Supplementary Note: Sequential edits to a 76-residue minibinder against a HicB family antitoxin

The target site is built around a tryptophan, the only one in the target chain shown. It lies on a helix, with a glycine, a methionine and two acidic residues further along the chain. The target is a type II toxin-antitoxin system HicB family antitoxin from Erysipelotrichaceae, and the sequence shown may be one domain of it. HicB proteins typically neutralize a partner toxin, HicA. Every structure and every binding outcome described here was computed; nothing was tested at the bench.

Target sequence: MNQELNYYMNLSYRMEIVEDKDEGGYVLSYPDLPGCLTCSDSLDDLLELAKDAKETWISGMLEDGKEIPLPSDLRSYLGQFK

Starting binder sequence: SARMKVKAVLQNAANLSGDEVMQQLYEIFSEELGLPLLKIAKISDEARELFKAVKKGKITREETEAKIEEIMAMIN

Predicted complex (target, then binder):
């Protein structure tokens, strides 16, 4: 893993998990990384799958020299609940 | 059509970066096709695996076309 990829992989990107009660399973997405999502029937596997999806997404941006979105401020997130 | 846009993205995967493929597919699935989130995620997982195989050069043209057709079938 190159140093630049490792830097972004260690930033605190917010994760959202949505359970599908009708079909079963869970979807994990990164709101700050559009199109970066995965799913599993089991929560046990979900974080590992999320890591793979995130690596592929961020590697693509770095490959093209694109500006990678930084994680949203936690304060802004909490403000949405107040 | 939205189906043809999906197929075009997948057929062009060798010329796109991983973020481009995933963002373009998500946009079509959610905005044009209105697919349920779980279905979007399942198809997205398959597309990501195809993309990685194409970039590694470990998949033939015939295998790529077959996988694209499998992904297209998941949309229905």
């Amino acid at each position: 893993m190159n140093q630049e990829l490792n830097y972004y992989m260690n930033l605190s990107y917010r994760m959202e998990i949505v359970e599908d009660k009708d079909e079963g399973g869970y979807v994990l997405s990164y709101p700050d990384l559009p199109g970066c999502l995965t799913c599993s029937d089991s929560l046990d596997d979900l974080l590992e799958l999320a890591k793979d999806a995130k690596e592929t997404w961020i590697s693509g941006m770095l490959e093209d020299g694109k500006e990678i979105p930084l994680p949203s401020d936690l304060r802004s997130y909490l403000g949405q609940f107040k | 059509s939205a189906r043809m846009k999906v197929k075009a993205v997948l057929q062009n995967a060798a010329n796109l970066s991983g973020d481009e493929v995933m963002q373009q597919l998500y946009e079509i699935f959610s905005e044009e096709l209105g697919l349920p989130l779980l279905k979007i995620a399942k198809i997205s997982d398959e597309a990501r695996e195809l993309f990685k195989a194409v970039k590694k050069g470990k998949i033939t043209r015939e295998e790529t076309e077959a996988k694209i057709e499998e992904i297209m079938a998941m949309i229905n």

The tryptophan is Trp57 of the target. In the starting model, two binder helices covered the site. On helix 2, binder Asp19 packed against Trp57 and, with Glu20, formed salt bridges to target Lys66. On helix 3, binder Leu37, Leu38 and Ala41 lay on target strand residues including Val18, Val27 and Cys39. Further along that helix, Arg48 packed on target Ala53 and Thr56, and Lys52 paired with target Asp52. Each design below was made from the current lead, meaning the best design up to that point, and was compared with it.

1. The first design carried the edit Gln23Glu on helix 2 of the starting binder. Predicted affinity fell, and the starting design remained the current lead. Gln23 had packed on target Pro34, and Glu23 did the same, so the listed contacts hardly changed. A plausible inference is that a charged side chain gained nothing from resting against a nonpolar proline.

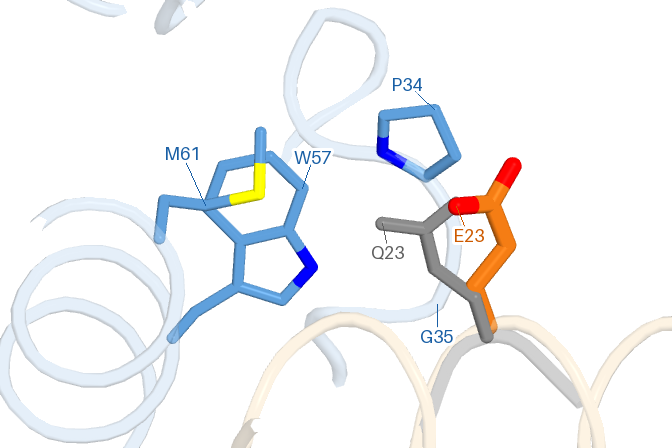
Close-up of Gln23Glu, with the old side chain in gray, the new one in orange and target residues Pro34, Gly35, Trp57 and Met61 in blue. Dashes in these pictures mark polar contacts in a single prediction; a bond that most other predictions lack is treated as absent in the text.

2. The second design replaced a long nonpolar side chain with a small polar one, Met22Ser, also on helix 2. Predicted affinity rose, and the edit was carried forward in a new current lead. Met22 had made only marginal contact with target Gly35. Ser22 touched both Gly35 and Trp57, though still lightly. The smaller side chain may simply have suited this shallow contact better, but such slight changes do not fully explain the gain.

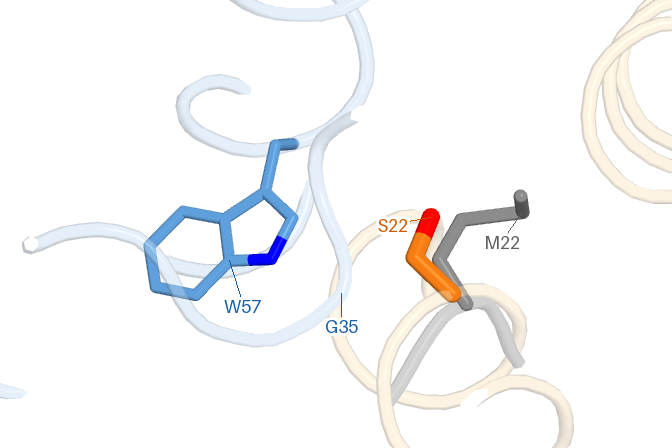
Close-up of Met22Ser beside target residues Gly35 and Trp57.

3. The third design tested Lys55Arg near the middle of helix 3, keeping the positive charge. Its predicted affinity fell, so the lead with Ser22 stayed in place. Lys55 had no steady contact with the target, whereas Arg55 formed salt bridges with target Glu63 and Asp64. Elsewhere, binder Ser17 lost its packing on Gly60 and its hydrogen bond to Asp64. The new arginine may have competed for Asp64, which would help explain why added salt bridges brought no benefit.

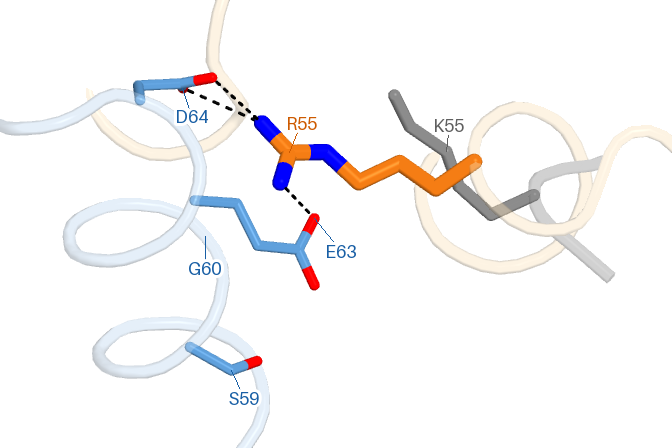
Close-up of Lys55Arg with target residues Ser59, Gly60, Glu63 and Asp64.

4. The fourth design returned to position 23 with a nonpolar replacement, Gln23Leu. Again predicted affinity fell, and the current lead was kept. In that lead, Gln23 packed on both Pro34 and Trp57 of the target; Leu23 held on to Pro34 alone. Binder Asp19 also lost its hydrogen bond to the backbone of Met61 and its salt bridge with Lys66. The neutral, polar glutamine may have suited this mixed surface better than a purely nonpolar side chain.

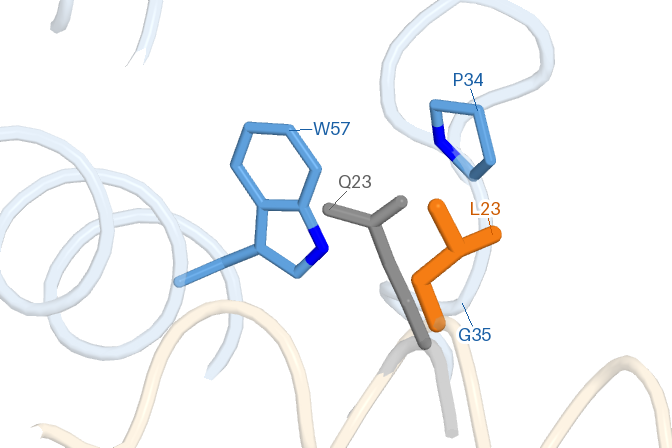
Close-up of Gln23Leu with target residues Pro34, Gly35 and Trp57.

5. The fifth design put an aromatic ring in place of a positive charge on helix 3, through Arg48Phe. Predicted affinity fell sharply, leaving the lead unchanged. Arg48 had formed a salt bridge with target Asp52, bonded to the backbone of target Leu37 and packed on Ala53 and Thr56. With Phe48, the binder could not be placed reliably on the target. Phenylalanine cannot replace the lost charge, which probably mattered beside an aspartate.

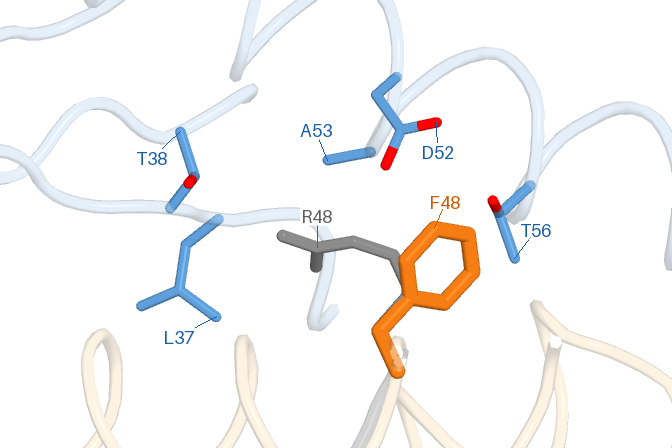
Close-up of Arg48Phe, with the variant laid onto the earlier design's pose, near target residues Leu37, Thr38, Asp52, Ala53 and Thr56.

6. The sixth design reversed a charge one helical turn further on, with Lys52Asp. This too brought a sharp fall in predicted affinity, and the edit was not kept. Lys52 of the binder had formed a salt bridge with Asp52 of the target, a pair that happens to share a number. The edit set one aspartate against another, and no dependable arrangement of the complex emerged. Repulsion between like charges is the likely reason.

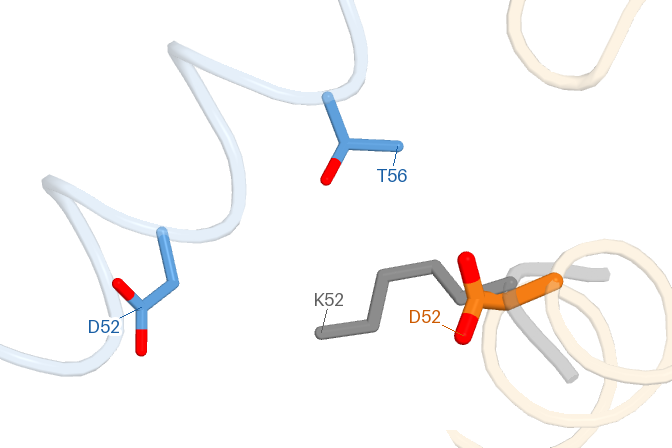
Close-up of Lys52Asp with target residues Asp52 and Thr56.

7. The seventh design enlarged a nonpolar side chain at the start of helix 3, Leu37Phe. Predicted affinity was essentially unchanged, and the lead was retained. Binder Leu37 had packed on target Val18 and Val27. Phe37 kept both contacts and also reached the target's own Leu37. Both side chains are nonpolar, which probably explains why this greasy patch accepted either.

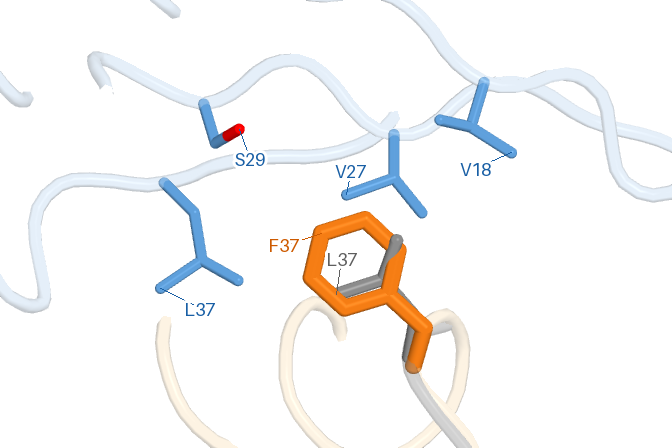
Close-up of Leu37Phe with target residues Val18, Val27, Ser29 and Leu37.

8. The eighth design went back to position 48 with a ring that also bears a hydroxyl, Arg48Tyr. Down went predicted affinity, again by a large margin, and the current lead stood. The salt bridge with target Asp52, the bond to the Leu37 backbone and the packing on Ala53 and Thr56 had all belonged to the arginine. With Tyr48, the model gave no trustworthy placement. Tyrosine's hydroxyl adds polarity but no positive charge, so it probably could not stand in for arginine.

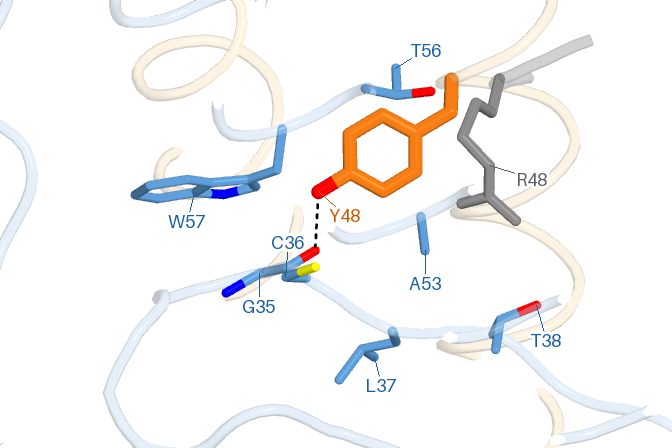
Close-up of Arg48Tyr with target residues Gly35, Cys36, Leu37, Thr38, Ala53, Thr56 and Trp57.

9. The ninth design reversed the charge at the same position, Arg48Glu. Predicted affinity fell steeply once more, and the lead did not change. Here the salt bridge with target Asp52 gave way to a negative side chain in a place where the arginine had faced an acid. The predicted complex was again unreliable. Electrostatic repulsion probably added to the loss of the arginine's contacts.

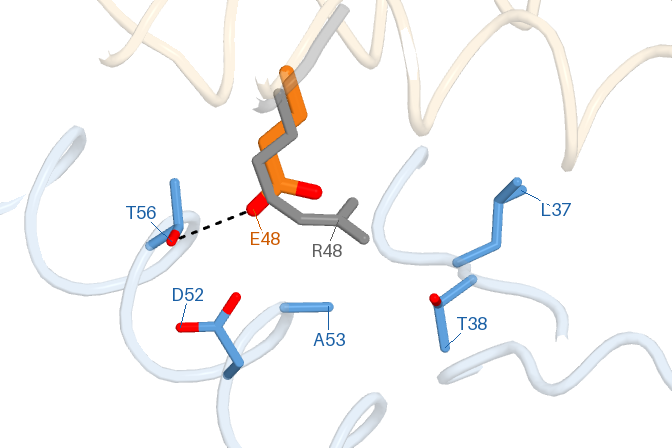
Close-up of Arg48Glu with target residues Leu37, Thr38, Asp52, Ala53 and Thr56.

10. The tenth design combined Glu20Lys on helix 2 with Leu38Tyr on helix 3. For the pair, predicted affinity fell sharply, and neither edit was carried forward. Glu20 had paired with target Lys66, whereas Lys20 only grazed Met61. Tyr38 kept every contact of Leu38, on target Asp20, Glu23, Val27 and Cys39. Placing a positive charge near Lys66 is a plausible cause of the fall, but the two edits were not separated, so the tyrosine cannot be cleared.

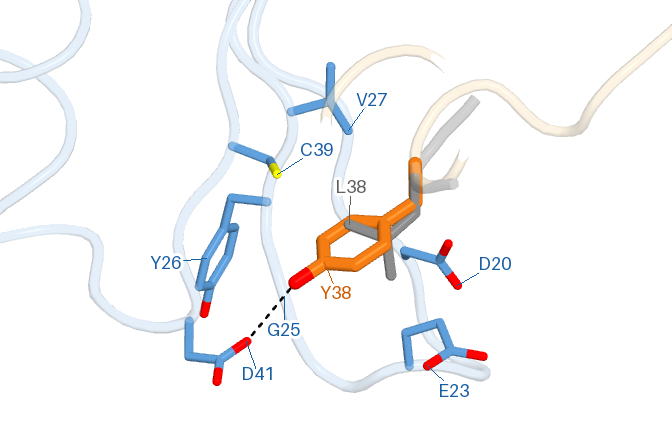
Close-up of Leu38Tyr with target residues Asp20, Glu23, Gly25, Tyr26, Val27, Cys39 and Asp41.

11. The eleventh design introduced a large aromatic side chain on helix 3, Glu49Trp. Predicted affinity fell, and the current lead was kept. Glu49 had sat near target Asp52, a like-charge neighbor that would normally be unfavorable. Trp49 removed that charge but settled into no lasting contact with the target. The contacts do not explain why the exchange was predicted to cost affinity.

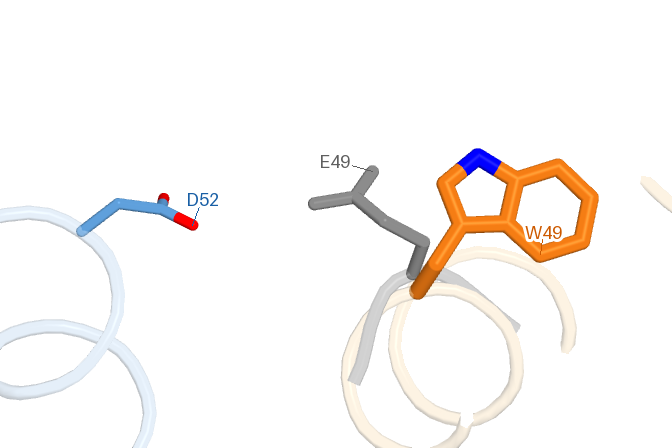
Close-up of Glu49Trp with target residue Asp52.

12. The twelfth design repeated Gln23Glu, this time in the lead that carried Ser22. Predicted affinity fell here as well, and the edit was again set aside. Gln23 had packed on Pro34 and Trp57 of the target, while Glu23 kept only Pro34. Binder Ser17 lost its packing on Gly60, and Asp19 lost its bond to the Met61 backbone. As with leucine at this position, the contact with Trp57 disappeared, which may be part of the cost.

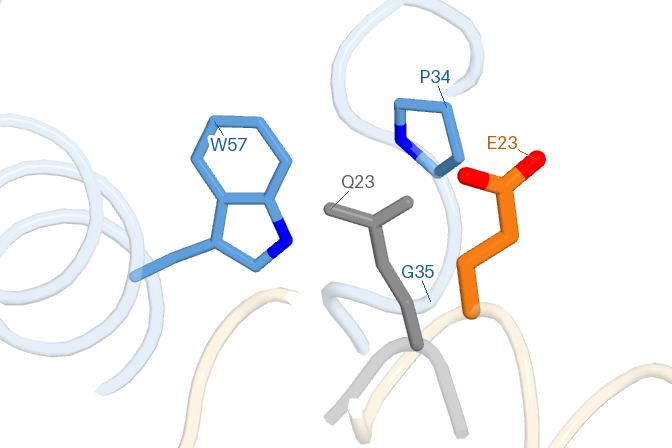
Close-up of Gln23Glu, in the lead carrying Ser22, with target residues Pro34, Gly35 and Trp57.

13. The thirteenth design trimmed two helix 3 side chains together, Ile40Val and Ser44Gly. Predicted affinity fell, and the lead remained as before. Val40 touched target Leu37 as lightly as Ile40 had. Ser44 had brushed Gly35 and Leu37, but Gly44 made no steady contact, and Arg48 lost its bond to the Leu37 backbone. The reduced side-chain surface near Leu37 may have contributed, although the two edits cannot be judged separately.

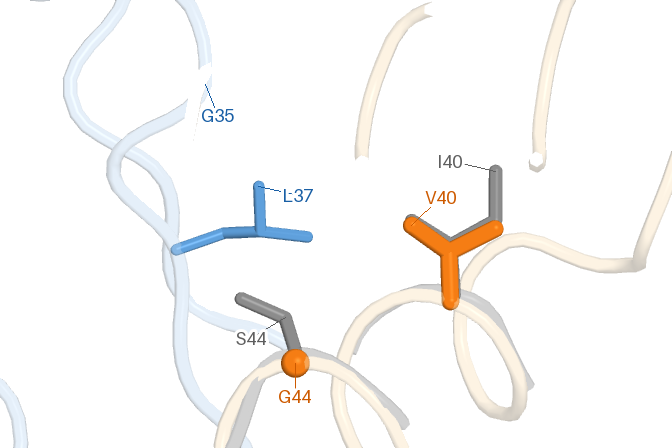
Close-up of Ile40Val and Ser44Gly with target residues Gly35 and Leu37.

14. The fourteenth design added a side chain where there had been none, Gly18Tyr, at the start of helix 2. Predicted affinity rose, and the new current lead carried Tyr18 along with Ser22. Gly18 had only grazed Thr56, Trp57 and Gly60 of the target, whereas Tyr18 packed firmly on Thr56 and Trp57. Arg48 lost its bond to the Leu37 backbone but kept its salt bridge with Asp52. An aromatic ring resting against the target's tryptophan is a likely source of the gain.

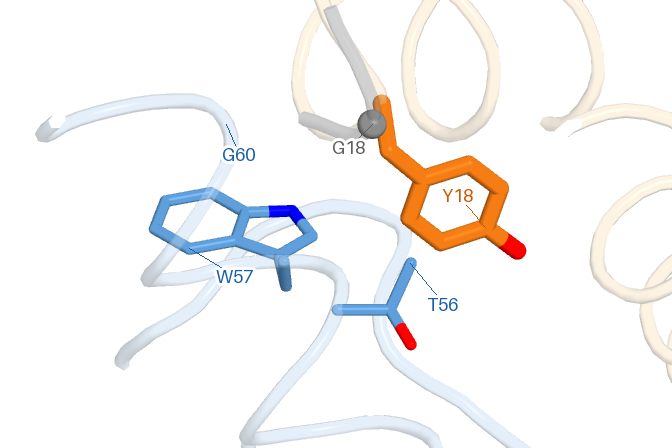
Close-up of Gly18Tyr with target residues Thr56, Trp57 and Gly60.

15. The fifteenth design replaced two neighboring acids on helix 2, through Asp19Leu and Glu20His. Predicted affinity dropped by a large margin, and the lead was unchanged. Asp19 and Glu20 had each formed a salt bridge with target Lys66, and Asp19 had also bonded to the Met61 backbone. Leu19 still packed on Trp57 and Met61, but His20 barely reached Lys66. Losing both negative partners of a lysine is the probable cause, though the share of each edit is unknown.

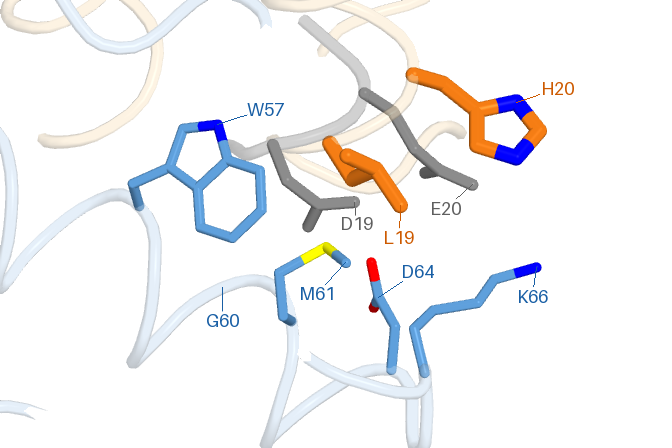
Close-up of Asp19Leu and Glu20His with target residues Trp57, Gly60, Met61, Asp64 and Lys66.

16. The sixteenth design joined Leu38Lys to Arg48Trp, both on helix 3. Predicted affinity fell sharply, and neither edit was kept. Leu38 had packed on target Asp20, Glu23, Val27 and Cys39, and Arg48 had paired with Asp52. No reliable complex was predicted with the two replacements. Loss of the arginine's charge could be enough to account for this, given the single edits at position 48, so the effect of Lys38 remains unresolved.

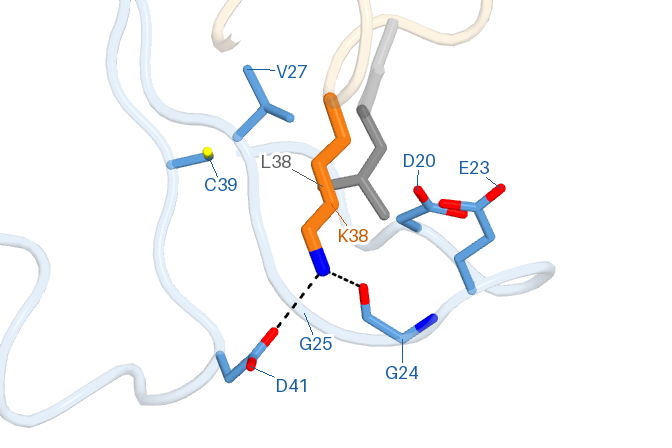
Close-up of Leu38Lys with target residues Asp20, Glu23, Gly24, Gly25, Val27, Cys39 and Asp41.

17. The seventeenth design paired Ser44Ile with Phe51Tyr on helix 3. Predicted affinity rose, and both edits entered the current lead. Ser44 had only brushed target Gly35 and Leu37, while Ile44 packed on Leu37. Tyr51 kept the packing of Phe51 on Thr56. Ser22 exchanged its bond to Trp57 for one to the backbone of Gly35. The added nonpolar contact with Leu37 may have helped, but the edits were made together and the credit cannot be divided.

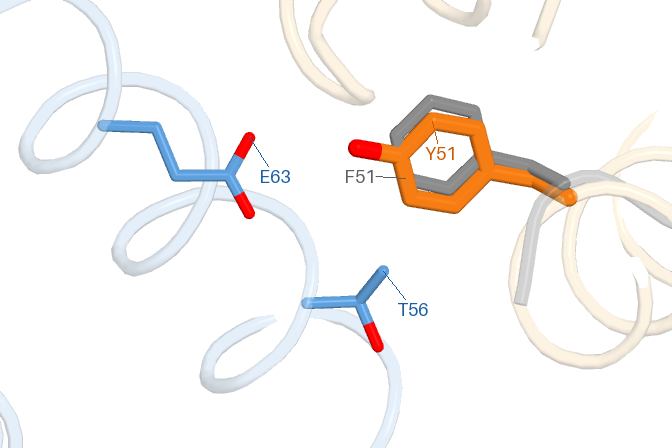
Close-up of Phe51Tyr with target residues Thr56 and Glu63.

18. The eighteenth design made a conservative exchange on helix 1, Arg3Lys. Predicted affinity did not change appreciably, and the current lead was retained. Neither Arg3 nor Lys3 made a steady contact with the target. The positive charge was preserved away from the interface, which fits the flat result.

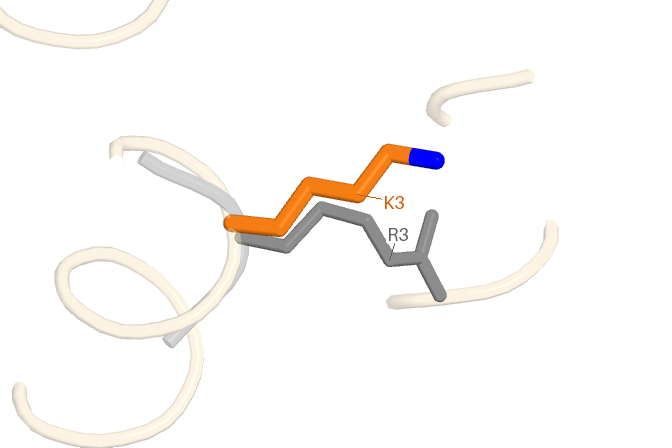
Close-up of Arg3Lys, with no target residue close enough to be drawn.

The best design overall was therefore the lead from the seventeenth design, carrying Met22Ser, Gly18Tyr, Ser44Ile and Phe51Tyr. Its predicted affinity was far higher than that of the starting binder, and its interface was modelled with confidence.

Final binder sequence: SARMKVKAVLQNAANLSYDEVSQQLYEIFSEELGLPLLKIAKIIDEARELYKAVKKGKITREETEAKIEEIMAMIN

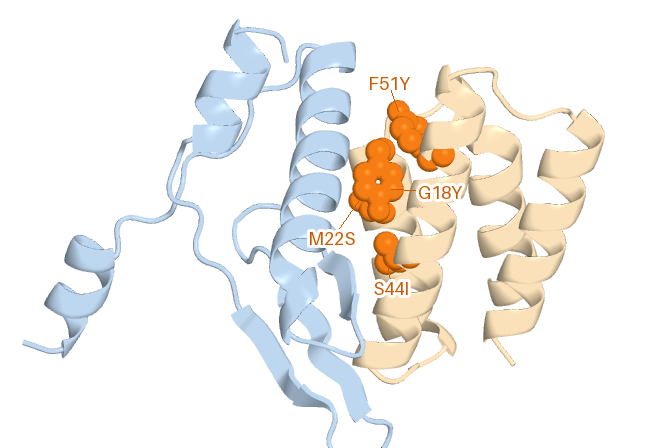
The whole final complex, with the target in pale blue, the binder in pale orange and the side chains that differ from the starting design as orange spheres.

Taken together, the predictions favor a binder that matches three kinds of surface on this target. The first is acidic. Near target Asp52, position 48 called for arginine: phenylalanine, tyrosine and glutamate each brought a sharp predicted loss when tried alone. Position 52 called for a positive side chain, since aspartate fared just as badly. Added positive charge is not a general remedy, however, because arginine at position 55 gained salt bridges and still lowered predicted affinity.

The second surface surrounds target Trp57 and Lys66. Tyrosine at position 18 was favored against Trp57 and Thr56, and serine at position 22 was favored over methionine. Glutamine at position 23 was preferred to both glutamate and leucine. Acids at positions 19 and 20 suit Lys66, and replacing them is best avoided, although they were altered only in combination with other edits.

The third is the nonpolar strand surface. Position 37 accepted leucine or phenylalanine equally well, and leucine at position 38 is the safer choice, though its replacements were never tested alone. Isoleucine at position 44 appears suitable against target Leu37, with the reservation that it arrived together with tyrosine at position 51. Tryptophan at position 49 is better avoided, for reasons the contacts leave open. These are preferences of the predictions, and whether any of these designs binds remains unknown.